# Reading a nanobody interface, mutation by mutation

The target, a primosomal replication protein PriB/PriC domain protein from Gammaproteobacteria (possibly one domain of it): MRLDQIQQMIDKYVEAELAVLEGKSITFNGRNVTRENLAEIRKGREYWEERLSKVQRQQAHQNASGRFKLVRF

The starting nanobody, 117 residues numbered sequentially: DVQLVESGGGVVQPGGSLRLSCVASGYTVSSLVMGWYRQAPGKEREKVAHILPSGNTYYADSAKGRFTISRDESKNTVYLQMNSLRPEDTAAYYCRAADLDREPLYWGQGTLVTVSS

The two are predicted to dock like this:
């Protein structure tokens, strides 16, 4: 799954979380959600944020596996 | 602990432009959901725009194509560039910060925008 797709999922959860904090009732993932559903929505956001962190750590390891340029000359 | 100070409001003619500023303290603006809301006399407060930590933005239909939300992390400031202003844009404009991990919504004091012929 690409970084931009993971970010889109995070943003969808952020939008939903914000809407219910503002006192709105919205349709989210085929359900009507309100502030009573805040914990479930937040759990979904945290799941996707952890997915993003995993991908970012993986990319950092790939970049850090660079060759010998800086050490040898 | 987030404090927000808005500025940039004023009186302009229809078709004019204004840039609103919101300086935040306490937290970095890129870690928050930052937004602009407005309330016209006799009307309910409405969202105008917001910018997510990712940098992705949302605009109300009334603002699309005319208003741009942006941020400058070096100044810890969020902007609302308002172009092609109309009399119906007359309102008090409020900066809002949301830290979803802590749940509180923080509001600025508001800055008045008057668009009159």
């Amino acid at each position: 799954m690409r970084l931009d797709q993971i970010q889109q999922m995070i943003d969808k959860y952020v939008e939903a979380e914000l809407a219910v904090l503002e006192g709105k009732s919205i349709t989210f993932n085929g359900r009507n959600v309100t502030r009573e559903n805040l914990a479930e929505i937040r759990k979904g956001r945290e799941y996707w944020e952890e997915r993003l962190s995993k991908v970012q750590r993986q990319q950092a390891h790939q970049n850090a596996s660079g060759r010998f340029k800086l050490v040898r000359f | 602990d987030v404090q927000l100070v808005e500025s940039g409001g004023g009186v302009v003619q229809p078709g004019g432009s204004l840039r609103l500023s919101c300086v935040a303290s306490g937290y970095t603006v890129s870690s928050l959901v930052m937004g602009w809301y407005r309330q016209a006399p006799g009307k309910e407060r409405e969202k105008v725009a917001h910018i997510l930590p990712s940098g992705n933005t949302y605009y109300a239909d009334s603002a699309k194509g005319r208003f741009t939300i942006s941020r400058d992390e070096s100044k810890n400031t969020v902007y609302l560039q308002m172009n092609s202003l109309r009399p119906e844009d007359t309102a008090a404009y409020y900066c809002r910060a949301a830290d979803l991990d802590r749940e509180p919504l923080y509001w600025g004091q508001g800055t008045l925008v008057t668009v009159s012929s």

The site is mostly helical. One stretch of the target presents acidic Asp11, Glu15, Glu17 and Glu22 around hydrophobic Val14, Leu18 and Leu21. Another carries Leu38 among Arg35, Arg42 and Arg45.

All structures and binding effects here are computed, and none is measured. Each round mutates the reference, the best design so far. Mutated residues belong to the nanobody, and the residues they touch belong to the target.

## 1. H50K/L52R/S54E

In CDR2, His50 hydrogen-bonds to Glu15, Leu52 packs against Asp11, Val14 and Glu15, and Ser54 hydrogen-bonds to Asp11. What happens when all three become charged?

Prediction: The variant ranks far worse, with no reliable pose. Lost packing or a carboxylate near Asp11 could be responsible.

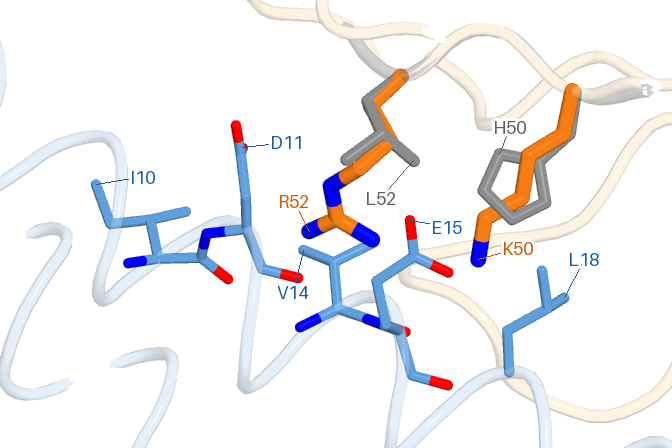
L52R and H50K overlaid on the reference pose near target Asp11, Val14 and Glu15, with old side chains gray, new ones orange and target residues blue. Each close-up shows one of several predicted models, with close polar atoms joined by dashes; the discussion ignores those that don't recur across predictions.

## 2. L100Q/L105N

In CDR3, Leu100 rests on Val14, Glu17 and Arg45, while Leu105 grazes Leu21 and Glu22. How do amides compare?

Prediction: The pair is far inferior by the score. No convincing complex emerges, perhaps because polar groups cover the hydrophobic patch poorly.

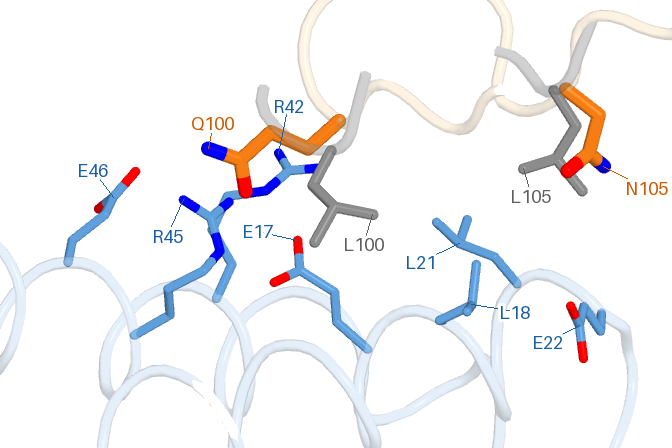
L100Q and L105N overlaid on the reference pose near target Glu17, Leu21 and Arg45.

## 3. V33D/P53A/E103Y

Val33 in CDR1 brushes Val14 and Leu18, and Pro53 has no steady partner. Glu103 forms salt bridges with Arg35 and Arg42. What does changing all three do?

Prediction: Predicted affinity is much lower, and the pose is uncertain. Charge beside Leu18 and lost salt bridges are both plausible causes.

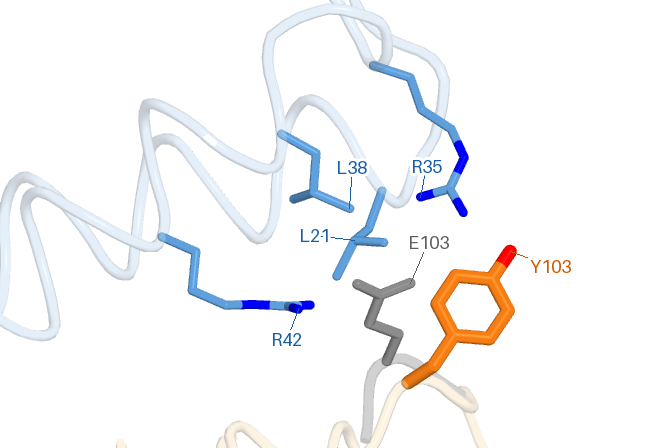
E103Y overlaid on the reference pose among target Leu21, Arg35, Leu38 and Arg42.

## 4. S54D/N56K/R96S

Ser54 and Asn56 both hydrogen-bond to Asp11. Arg96 in CDR3 lies on Leu18 and pairs with Glu22. Where does this combination land?

Prediction: It ranks far worse and finds no dependable pose. Asp54 may repel target Asp11, though no mutation can be singled out.

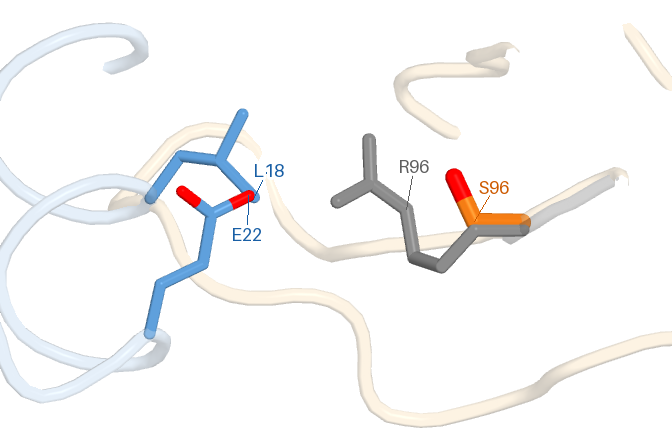
R96S overlaid on the reference pose beside target Leu18 and Glu22.

## 5. N56Y/D101S/E103Y

Asn56 bonds to Asp11, Asp101 pairs with Arg45, and Glu103 with Arg35 and Arg42. How do two tyrosines and a serine fare?

Prediction: The variant is inferior by the score. Tyr56 packs on Gln7 and Asp11, Ser101 just reaches Arg42, and Tyr103 bonds to Glu17 while covering Leu21, Leu38 and Arg42. This apparently cannot repay the lost CDR3 salt bridges, or the one lost between framework Lys47 and target Glu22.

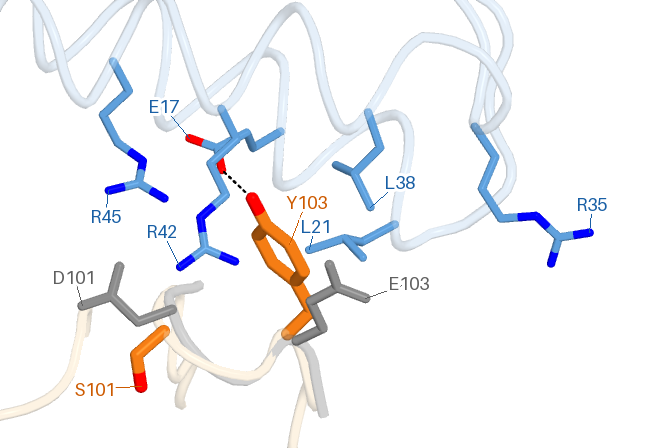
E103Y and D101S with target Glu17, Arg35, Arg42 and Arg45.

## 6. R96M

Arg96 touches both Leu18 and Glu22. What follows from exchanging its salt bridge for a neutral chain?

Prediction: Predicted affinity is higher, and R96M joins the reference. Met96 touches Leu18 only lightly, while nanobody Leu105 now packs on Leu21. A long nonpolar chain probably suits these leucines better than a partly buried charge.

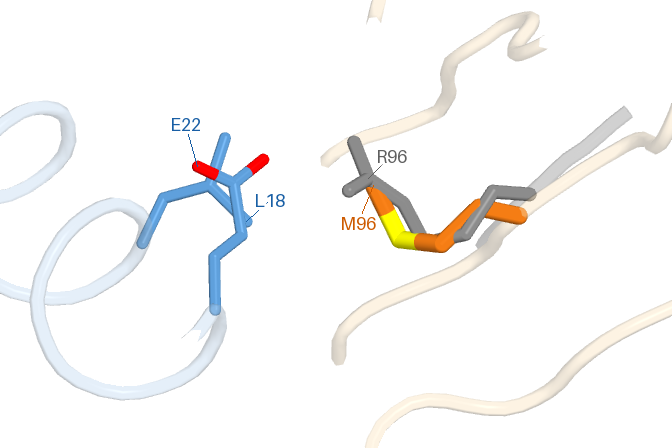
R96M beside target Leu18 and Glu22.

## 7. E103L

Glu103 now packs on Arg35 and Leu38 and forms a salt bridge with Arg35. Does a similar exchange work here?

Prediction: This one ranks worse. Leu103 finds Leu21 but gives up the salt bridge. Together with the tyrosine variants, this suggests the target's arginines favor an acid here.

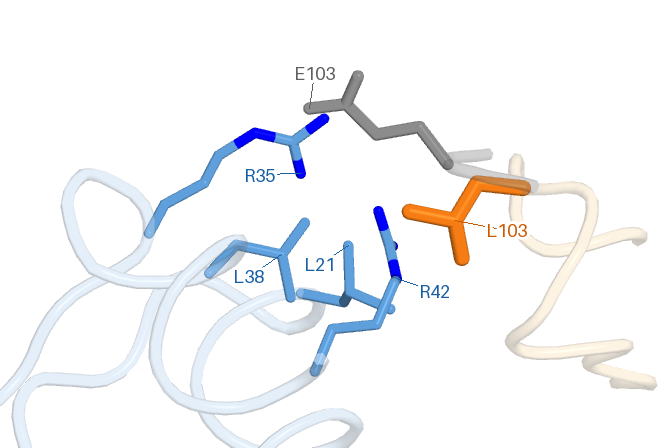
E103L among target Leu21, Arg35, Leu38 and Arg42.

## 8. L100A/R102D

Leu100 covers Val14, Glu17 and Arg45, and Arg102 skims Arg42. What comes of shortening one and reversing the other's charge?

Prediction: Predicted affinity is far lower, with no trustworthy pose. Alanine may leave a gap, but Asp102 could also contribute.

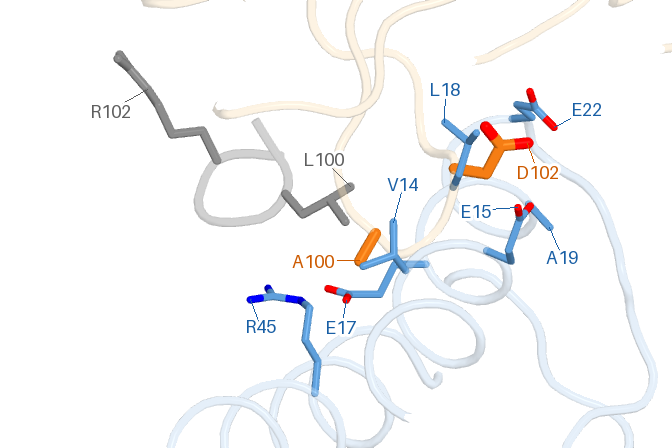
L100A and R102D overlaid on the reference pose near target Val14, Glu17 and Arg45.

## 9. N56Y/L100Y

Asn56 now only grazes Asp11, while Leu100 still covers Val14, Glu17 and Arg45. What do two aromatic rings bring?

Prediction: The pair is superior by the score and becomes the reference. The pose shifts: Tyr56 packs on Ile10 and Val14 and bonds to Asp11. Tyr100 bonds to Glu17 and Arg45 and lies against Leu21, Leu38 and Arg42. The added packing may outweigh the hydrogen bond that nanobody His50 loses to Glu15.

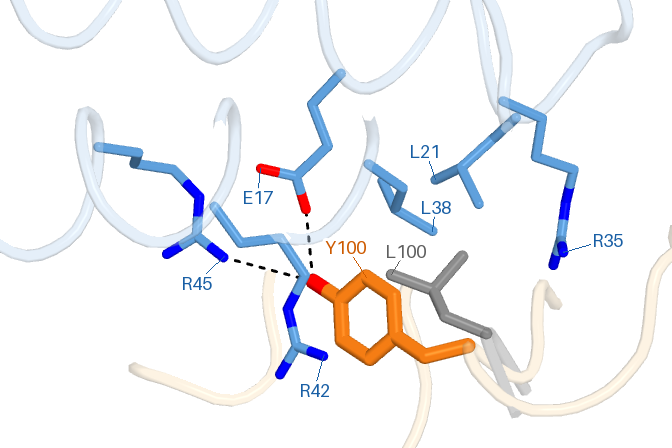
L100Y among target Glu17, Leu21, Leu38 and Arg45, with the old binder overlaid on the new pose.

## 10. D99N/Y100L/P104R

Asp99 bonds to Arg35 through the backbone, Tyr100 spans Glu17 to Arg45, and Pro104 has no lasting contact. What if leucine returns with two other changes?

Prediction: The variant ranks better, and all three mutations carry forward. The pose moves again, restoring the bond from nanobody His50 to Glu15. Leu100 packs on Val14 and Glu17, Asn99 has no steady partner, and Arg104 grazes Leu21. These contacts do not clearly explain the gain.

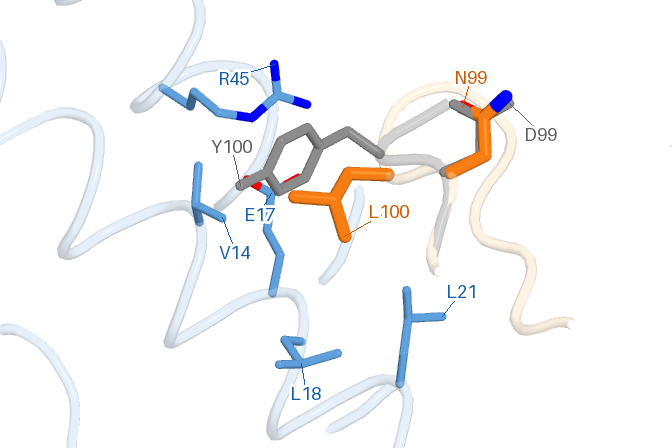
Y100L and D99N near target Val14, Glu17 and Leu21, with the old binder overlaid on the new pose.

## 11. Y58L/L105I

Tyr58 in CDR2 brushes Glu15, and Leu105 packs on Leu21 and Glu22. How are these hydrophobic replacements received?

Prediction: Predicted affinity is lower. Leu58 reaches Gln8 and Asp11, and Ile105 adds Leu18. Framework Tyr37 and Lys47 both release target Glu22, however, and new salt bridges elsewhere seem not to compensate.

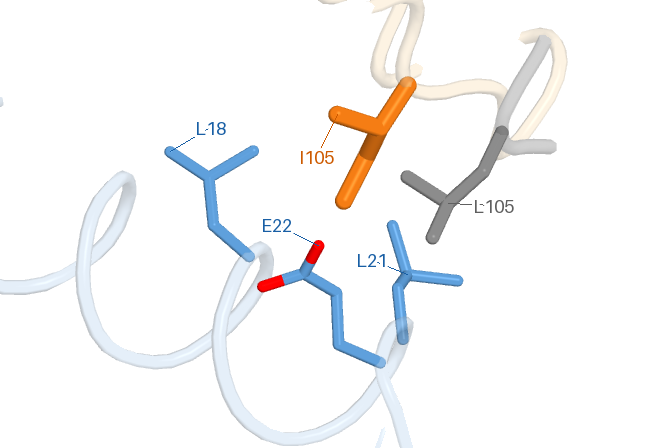
L105I against target Leu18, Leu21 and Glu22.

## 12. Y56L/L100T/R104S

Tyr56 now lightly touches Asp11 and Glu15, Leu100 covers Val14 and Glu17, and Arg104 skims Leu21. What do smaller residues do?

Prediction: They are far inferior by the score. In a shifted pose, Leu56 meets target Ile10 and Leu52, while Thr100 bonds to Glu17 and Arg45 but leaves Val14. The framework also loses Glu22, which may add to the cost.

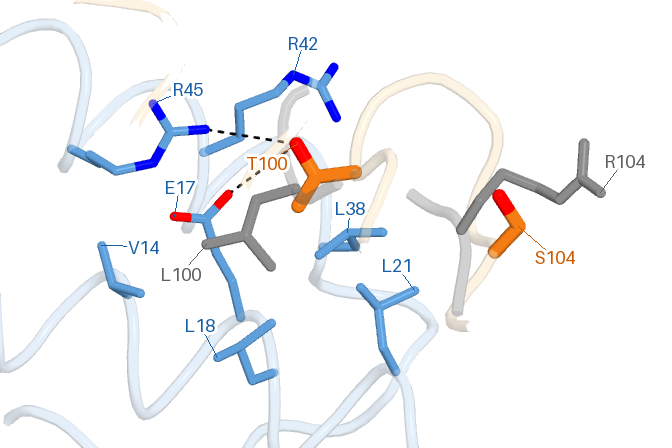
L100T and R104S near target Val14, Glu17, Leu21 and Arg45.

## 13. S54K

Ser54 packs on Gln7 and hydrogen-bonds to Asp11. How does a positive charge fare beside that acid?

Prediction: Lysine ranks far worse. It bonds to target Ser53 instead of Asp11, and framework Lys47 loses its salt bridge to Glu22. The long chain probably cannot fit where serine sits.

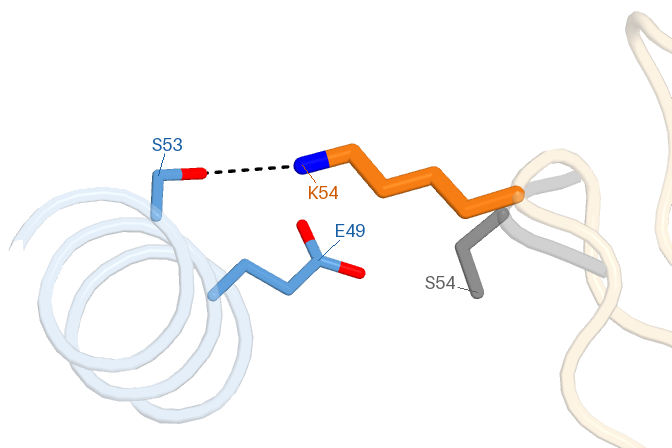
S54K near target Glu49 and Ser53, with the old binder overlaid on the new pose.

## 14. L100I/D101Y

Leu100 covers Val14 and Glu17. Asp101 pairs with Arg45 but also lies near the like charge of Glu46. What do isoleucine and tyrosine change?

Prediction: Predicted affinity is about the same, so the reference stays. Ile100 keeps leucine's partners and adds Arg45. Tyr101 packs on Arg45 and bonds to Glu49, perhaps offsetting the lost salt bridge.

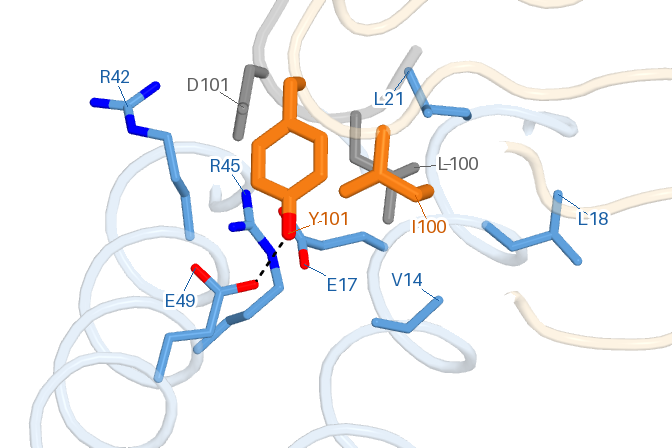
L100I and D101Y with target Val14, Glu17, Arg45 and Glu49.

## 15. L52F/L105T

Nanobody Leu52 sits against Asp11, Val14 and Glu15, and Leu105 against Leu21 and Glu22. What if one grows and the other shrinks?

Prediction: The pair is far inferior by the score. Phe52 keeps only Val14, and Thr105 makes just glancing contact with Leu18 and Leu21. Poorer fit at either position could explain it.

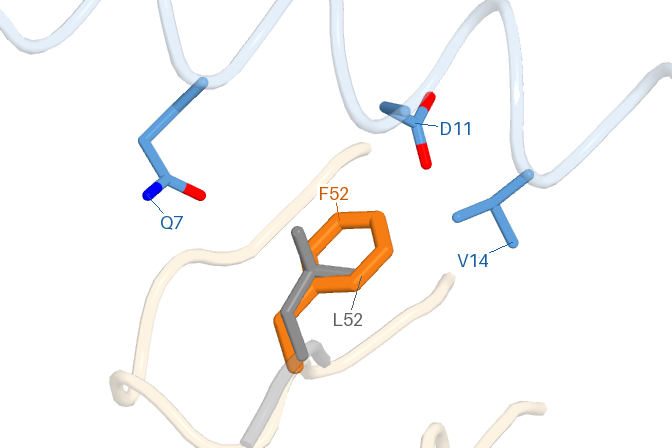
L52F near target Gln7, Asp11 and Val14, with the old binder overlaid on the new pose.

## 16. Y58I/D101S/E103Y

Tyr58 brushes Glu15, Asp101 pairs with Arg45, and Glu103 now pairs with Arg42. How does this reference respond to all three changes?

Prediction: The variant ranks far worse. Ile58 meets Asp11, Ser101 makes a backbone bond to Arg42, and Tyr103 covers Leu21, Leu38 and Arg42. Both CDR3 salt bridges vanish and the shifted framework leaves Glu22, losses that likely outweigh the packing.

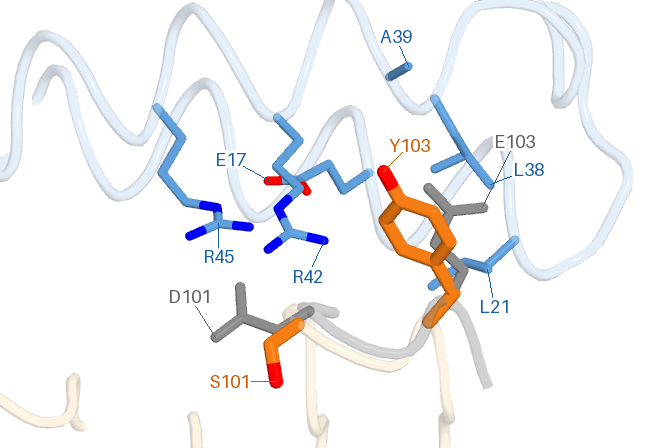
E103Y and D101S with target Leu21, Leu38, Arg42 and Arg45.

## 17. S54T

Ser54 touches Gln7 and bonds to Asp11. What difference does one methyl group make?

Prediction: Predicted affinity is lower. Thr54 bonds to Gln7 instead, and nanobody His50 switches from Glu15 to Asp11. As with lysine, extra bulk seems to unsettle CDR2.

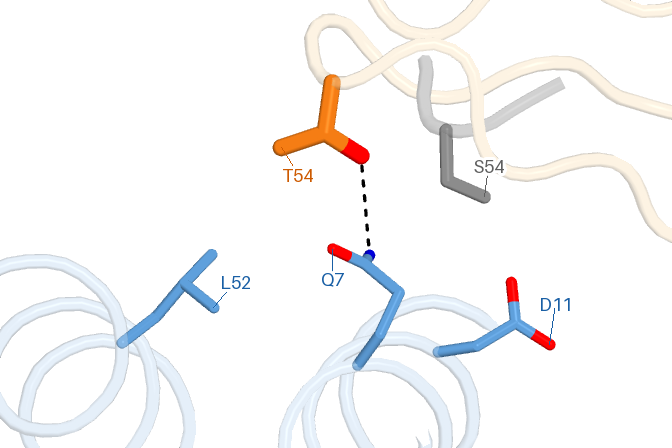
S54T near target Gln7, Asp11 and Leu52.

## 18. V33S/Y58A

Val33 packs on Leu18, and Tyr58 only grazes Glu15. What does trimming both do?

Prediction: The result is far inferior by the score. Both positions keep their partners, so the size of the drop is hard to explain. Nanobody His50 loses Leu18 and nanobody Leu52 loses Glu15, suggesting an indirect effect on packing.

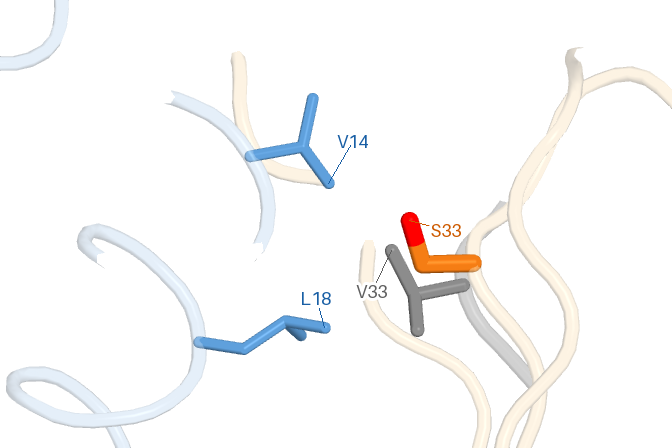
V33S beside target Val14 and Leu18.

## What this target favors

The best design comes from round 10 and carries N56Y/R96M/D99N/P104R. It ranks far better than the start and has a confidently predicted interface.

Its sequence: DVQLVESGGGVVQPGGSLRLSCVASGYTVSSLVMGWYRQAPGKEREKVAHILPSGYTYYADSAKGRFTISRDESKNTVYLQMNSLRPEDTAAYYCMAANLDRERLYWGQGTLVTVSS

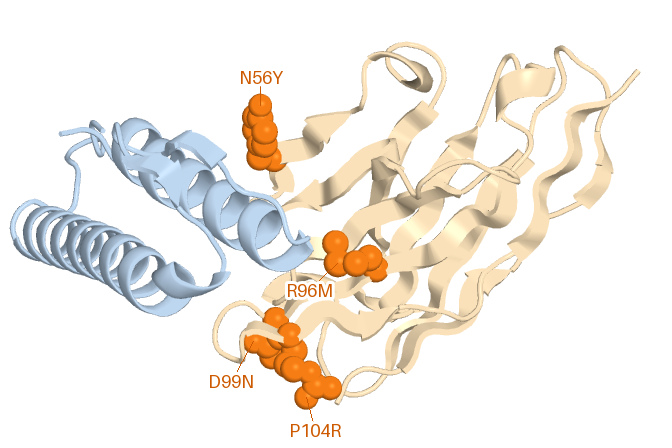
The final complex, with the target pale blue, the nanobody pale orange and side chains that differ from the start as orange spheres.

The predictions favor nonpolar cover for target Val14, Leu18 and Leu21, supplied by nanobody Val33, Leu52, Met96, Leu100 and Leu105. At position 96, methionine outranks arginine. Position 100 accommodates leucine, isoleucine or tyrosine, whereas every variant with glutamine, alanine or threonine there ranks far worse, though always alongside other mutations.

Around that patch, the predictions favor well-placed polar partners: nanobody Ser54 for target Asp11, His50 for Glu15, and framework Tyr37 and Lys47 for Glu22. Facing the target's arginines, they favor glutamate at 103, while 101 can hold aspartate or perhaps tyrosine. They disfavor enlarging Ser54, removing the charge at 103, and combinations that replace Tyr58 or put polar residues at 33 or 105.